Nanobody design against a methylmalonyl-CoA mutase

The target was methylmalonyl-CoA mutase from unclassified Candidatus Rokubacteria, possibly just one domain of it.

Target sequence: MGTQVAARRIRVLLVKTGLDGHDRGVLVVAKALSHAGMEVIYGGLHLRPGQIAKVAAEESVDVVGLSSLSDNHRALVPRIMEELKKVGLDDVMVLLGGFIQDEDVPVMKAAGVAEVFGVGTRLEDIAKYIRTHVRPA

Starting nanobody, numbered sequentially along the chain: EVQLVESGGGLVQAGGSLRLSCAASGSTSRIYRRRWYRQAPGKQRELVASIIRGGSTSYVDSVKGRFTISRDNAENTLYLQMNSLKPEDTAVYYCWDQIAGELIIEYWGQGTQVTVSS

Every structure here, and every gain, loss or lack of change in binding, was computed rather than measured.

Candidate 1. Against the starting design, R53A in CDR2 was predicted to leave binding about the same. The binder's Arg53 had only grazed Ala137, the target's last residue, and alanine made no lasting contact, so there was apparently little to lose. The starting sequence remained the working design.

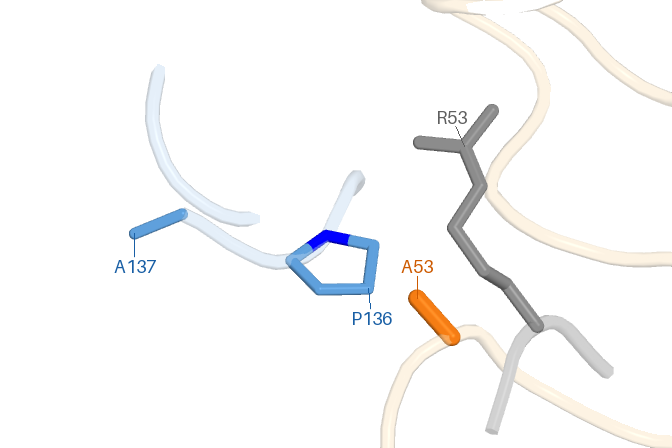
R53A near target Pro136 and Ala137, with the old side chain in gray, the new one in orange and target residues in blue. Only one of the repeated predictions is pictured each time, with dashes for its possible hydrogen bonds; the description keeps to bonds found in a majority of the models.

Candidate 2. After R33K in CDR1 and S58G in CDR2, the modelled interface was plausibly more stable. Lys33 kept the arginine's packing on target Asp91 and its hydrogen bond to that residue's backbone, but lost the salt bridge. Ser58 had lain against target Gly88 and hydrogen-bonded to its backbone and to Asp90, whereas glycine merely brushed Asp90. Elsewhere, binder Gln3 gained a hydrogen bond to target Thr3, binder Ser50 lost one to Asp91, and binder Gln110 came off target Gly2. These changes, mostly losses, did not explain the improvement, and neither swap was tested alone. Both entered the working design.

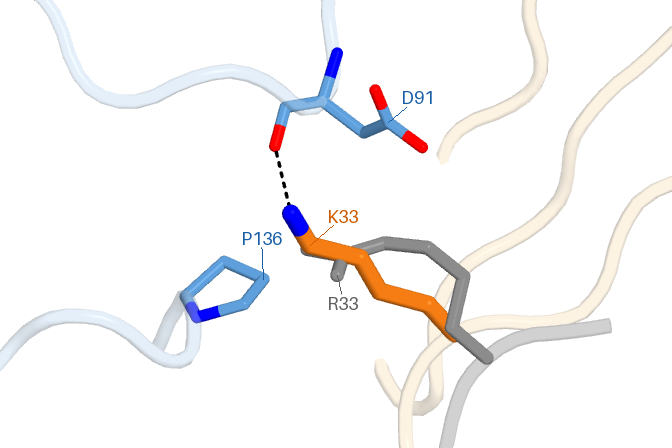
R33K beside target Asp91 and Pro136.

Candidate 3. The CDR2 variant with G58R and Y59T had lower predicted affinity than the working design. Binder Gly58 had been in light contact with target Asp90, and Tyr59 with target Lys85, Lys86 and Gly88, around the end of a helix. The variant could not be placed reliably on the target, so crowding by the arginine and loss of the aromatic ring both remained possible causes. Neither swap was kept.

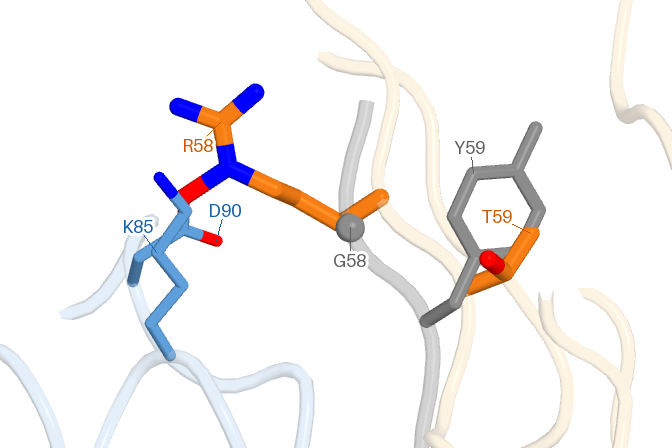
G58R and Y59T with target Lys85 and Asp90.

Candidate 4. G101D in CDR3 left computed affinity essentially as it was. The glycine had skimmed target Ile10, and the aspartate made only glancing contact with target Arg135. Despite the opposite charges, no salt bridge formed, and the working design kept its glycine.

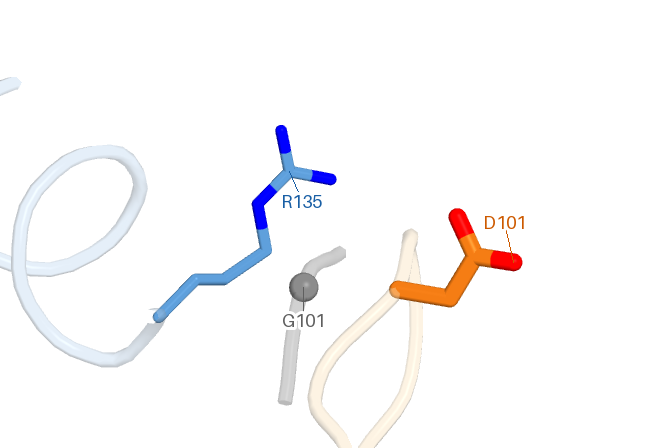
G101D near target Arg135.

Candidate 5. Within CDR3, the I104Y swap sharply decreased predicted affinity. The binder's Ile104 had made a main-chain hydrogen bond with target Arg8 while nestling against Arg8, Ile10 and Asp62. The tyrosine variant gave no trustworthy binding geometry and was dropped. A compact, β-branched side chain favors an extended backbone, and a long phenolic ring may have been too large to let that pairing form.

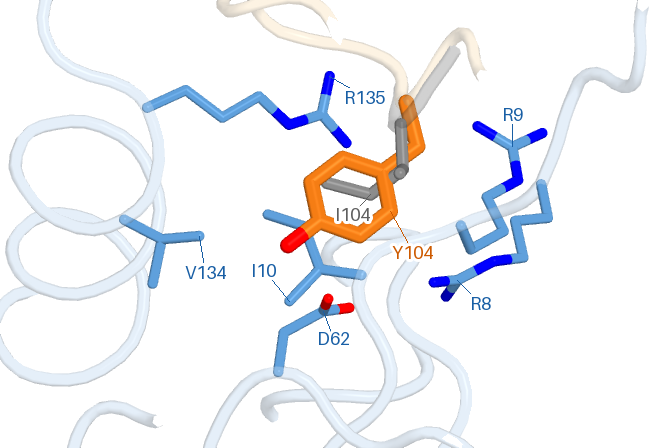
I104Y among target Arg8, Arg9, Ile10, Asp62, Val134 and Arg135.

Candidate 6. With Y32D in CDR1, binding rose in the model. Tyr32 had rested against target Arg135 and Pro136 in the C-terminal loop. Aspartate preserved both contacts and added a salt bridge to Arg135, the likely source of the gain. Unlike the aspartate tried at binder position 101, this one was placed where it could pair with the arginine. It joined the working design.

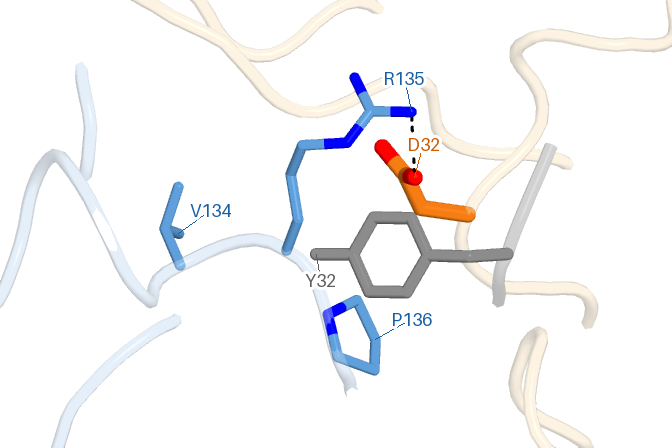
Y32D beside target Val134, Arg135 and Pro136.

Candidate 7. Against the working design, R35S in CDR1 was predicted to make a far poorer binder. Arg35 had formed a salt bridge with target Asp91, which a short, neutral serine could not reproduce. Losing that pair was the simplest explanation, although the variant's position on the target was too uncertain to inspect. Arg35 stayed.

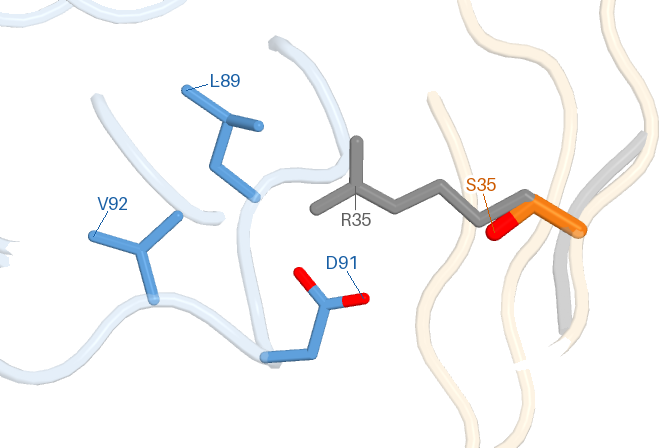
R35S laid onto the earlier design's pose, with target Leu89, Asp91 and Val92.

Candidate 8. After R35Y in CDR1 and I104Y in CDR3, the interface was expected to be much less stable. The pair removed the charge facing target Asp91 along with the isoleucine seated against target Arg8, Ile10 and Asp62, and no dependable complex emerged. I104Y had already been very damaging alone, so this result said little about tyrosine at binder position 35. Both swaps were discarded.

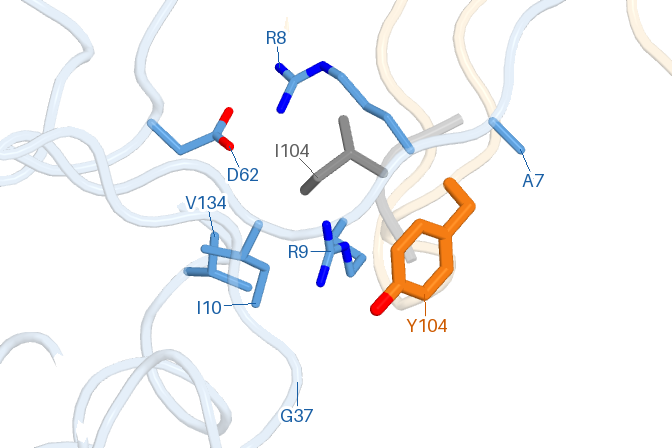
I104Y laid onto the earlier design's pose, with target residues including Arg8, Ile10 and Asp62.

Candidate 9. The variant with R35Y alone had far lower predicted affinity than the working design. It too lacked a well-defined binding mode and was set aside. A small side chain and a large one had now both failed at this position, suggesting that what mattered was a positive charge within reach of target Asp91, for which bulk was no substitute.

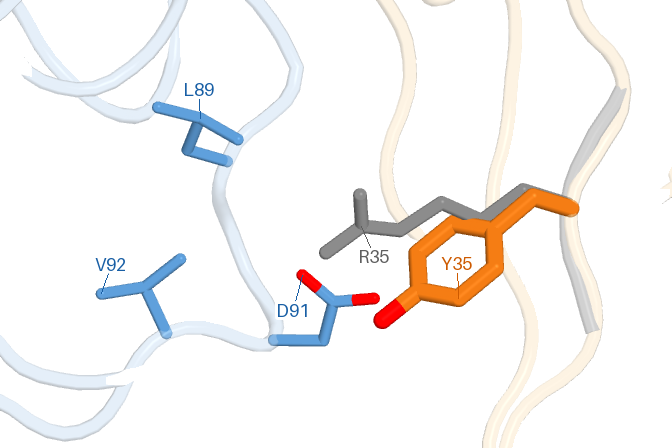
R35Y laid onto the earlier design's pose, with target Leu89, Asp91 and Val92.

Candidate 10. I52F and G58K, both in CDR2, greatly weakened computed affinity. Binder Ile52 had sat against target Asp91 and Pro136, with Gly58 just reaching target Asp90. The new contacts could not be read with confidence, and neither swap was retained. Both candidates with a long basic residue at position 58 had lost ground despite the nearby aspartate, but each carried a second swap, and here the rigid phenyl ring might equally have been responsible.

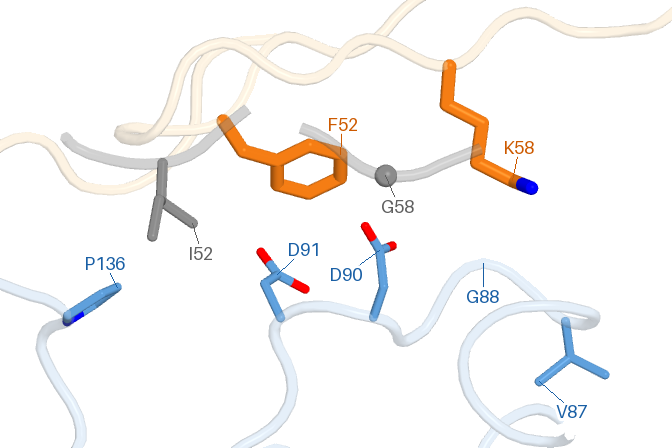
I52F and G58K with target Val87, Gly88, Asp90, Asp91 and Pro136.

Candidate 11. Within CDR3, the Q98R swap greatly increased predicted affinity. Gln98 had made only marginal contact with target Arg8 and Asp62. Arginine formed a salt bridge with Asp62 and a hydrogen bond to the backbone of target Val134, linking two segments far apart in sequence. Its extra reach and charged guanidinium group probably made this possible. The gain came even though binder Ile52, Ala100 and Ile105 lost their packing on target Asp91, Val134 and Ala7, respectively. Q98R was carried forward.

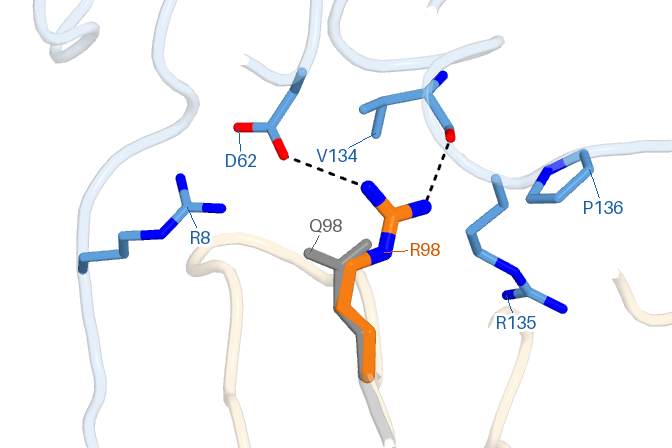
Q98R among target Arg8, Asp62, Val134, Arg135 and Pro136.

Candidate 12. With T57I in CDR2, modelled binding held steady. Threonine and isoleucine both sat at the fringe of target Asp90, where polarity seemed to matter little. Binder Ile52 regained its contact with target Asp91 without evident benefit, and the working design was unchanged.

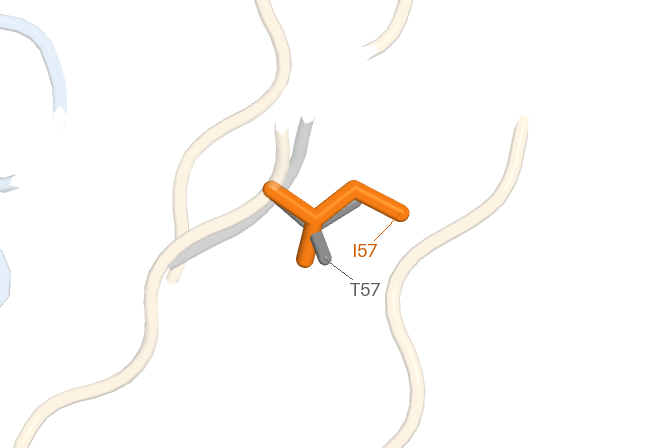
T57I, with no target residue close enough to be drawn.

Candidate 13. Against the working design, L103W and I104W in CDR3 were predicted to leave a much poorer binder. Leu103 had lain along target Arg8 and Arg9, next to the backbone pairing made by Ile104. With two tryptophans there was no convincing placement, and the pair was rejected. This fitted the idea that position 104 had little room for a large aromatic, though L103W may have contributed.

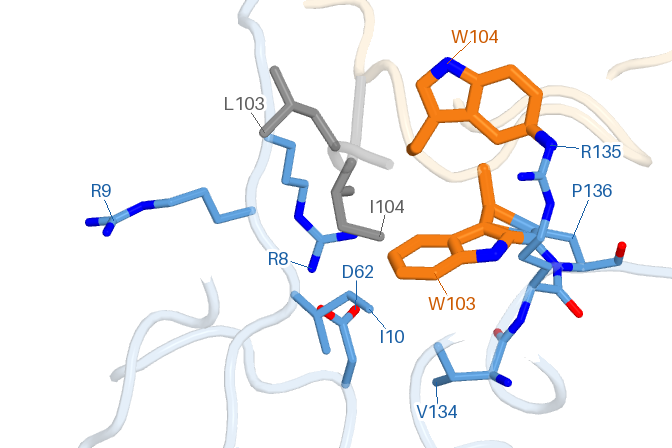
L103W and I104W with target residues including Arg8, Arg9, Ile10 and Asp62.

Candidate 14. G54N in CDR2 left predicted affinity about where it was. Asparagine, like glycine, scarcely reached target Ala137. Binder Ile52 picked up packing on target Asp91, and binder Arg53 on target Arg135, but the added contacts brought no clear advantage. The swap was not adopted.

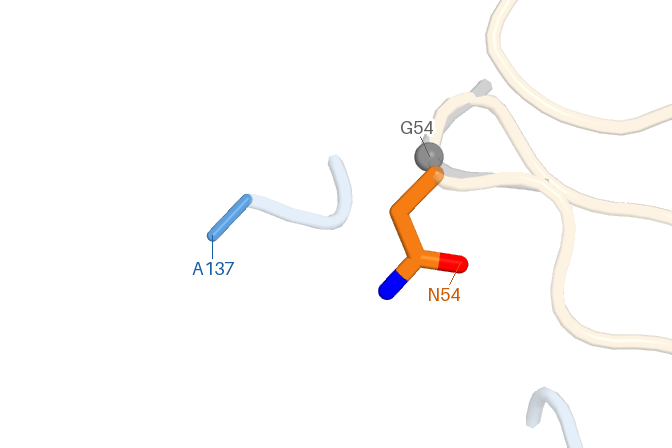
G54N near target Ala137.

Candidate 15. Within CDR2, the I52T swap decreased computed affinity. Isoleucine had leaned on the ring of target Pro136, whereas the smaller, more polar threonine lost that contact and only brushed target Asp91. Both side chains are β-branched, so the missing nonpolar surface was the likely cause. Ile52 stayed.

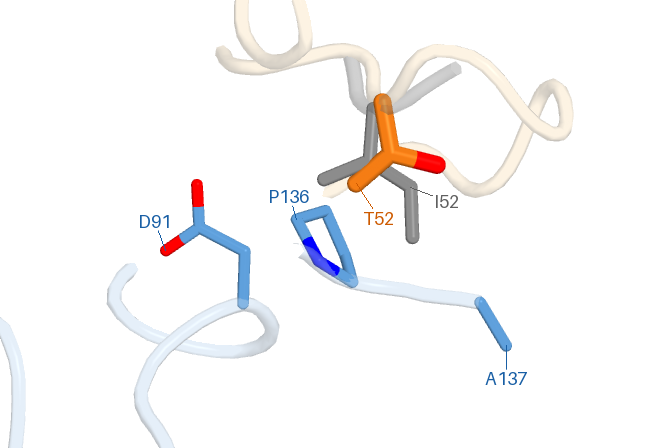
I52T with target Asp91, Pro136 and Ala137.

Candidate 16. After S50V in CDR2, the modelled interface was plausibly less stable. Ser50 had been only loosely in touch with target Gly88 and Asp91. Valine pressed against Asp91, while binder Ile52 lost its contact with target Pro136. A nonpolar group beside a carboxylate was probably a poor exchange for packing on proline, and the swap was dropped.

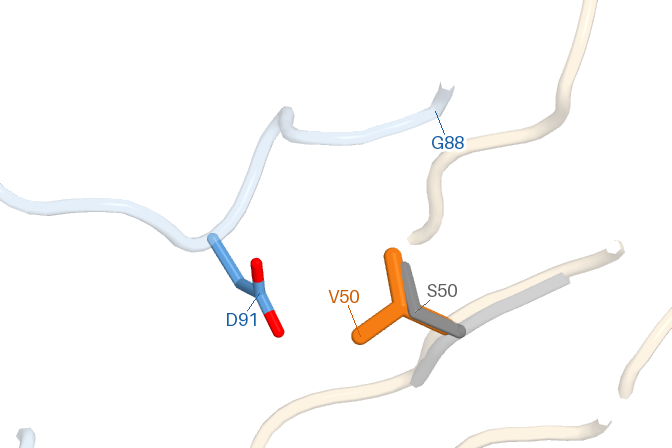
S50V beside target Gly88 and Asp91.

The best design overall was candidate 11, carrying Y32D, R33K, S58G and Q98R. It was predicted to bind far better than the starting nanobody, and its interface was modelled with confidence.

Final sequence: EVQLVESGGGLVQAGGSLRLSCAASGSTSRIDKRRWYRQAPGKQRELVASIIRGGSTGYVDSVKGRFTISRDNAENTLYLQMNSLKPEDTAVYYCWDRIAGELIIEYWGQGTQVTVSS

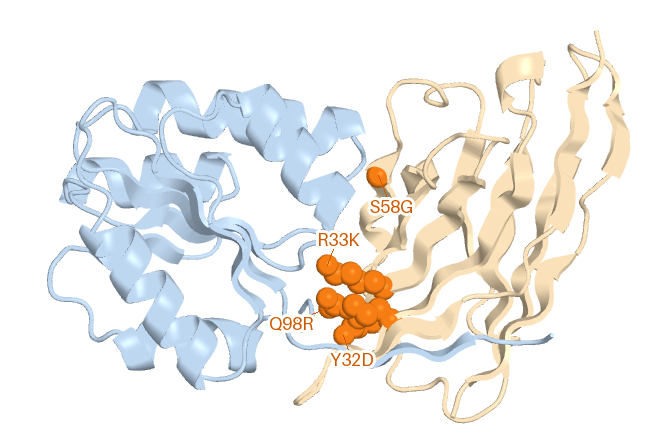
The whole final complex, with the target in pale blue, the binder in pale orange and side chains that differ from the start as orange spheres.

The predictions favored a binder that paired its backbone with the target's N-terminal strand, with binder Ile104, Glu106 and Trp108 hydrogen-bonding to target Arg8, Ala6 and Gln4, and Glu106 adding a salt bridge to Arg8. They also favored long positive side chains at binder positions 35 and 98, where arginines met target Asp91 and Asp62. Against the target's C-terminal loop, they preferred aliphatic Ile52 on Pro136 and aspartate over tyrosine at binder position 32, although the aspartate's salt bridge to Arg135 did not persist in the final model. The binder's Lys33 and Gly58 were supported only as a pair.

The predictions argued against removing the charge at binder position 35, putting a large aromatic at 104, shrinking Ile52 to threonine or replacing Ser50 with valine. Long basic residues at 58 were suspect but never tested alone. The swaps at peripheral positions 53, 54, 57 and 101 made little difference, and added charge was expected to help only where it actually paired with a partner on the target.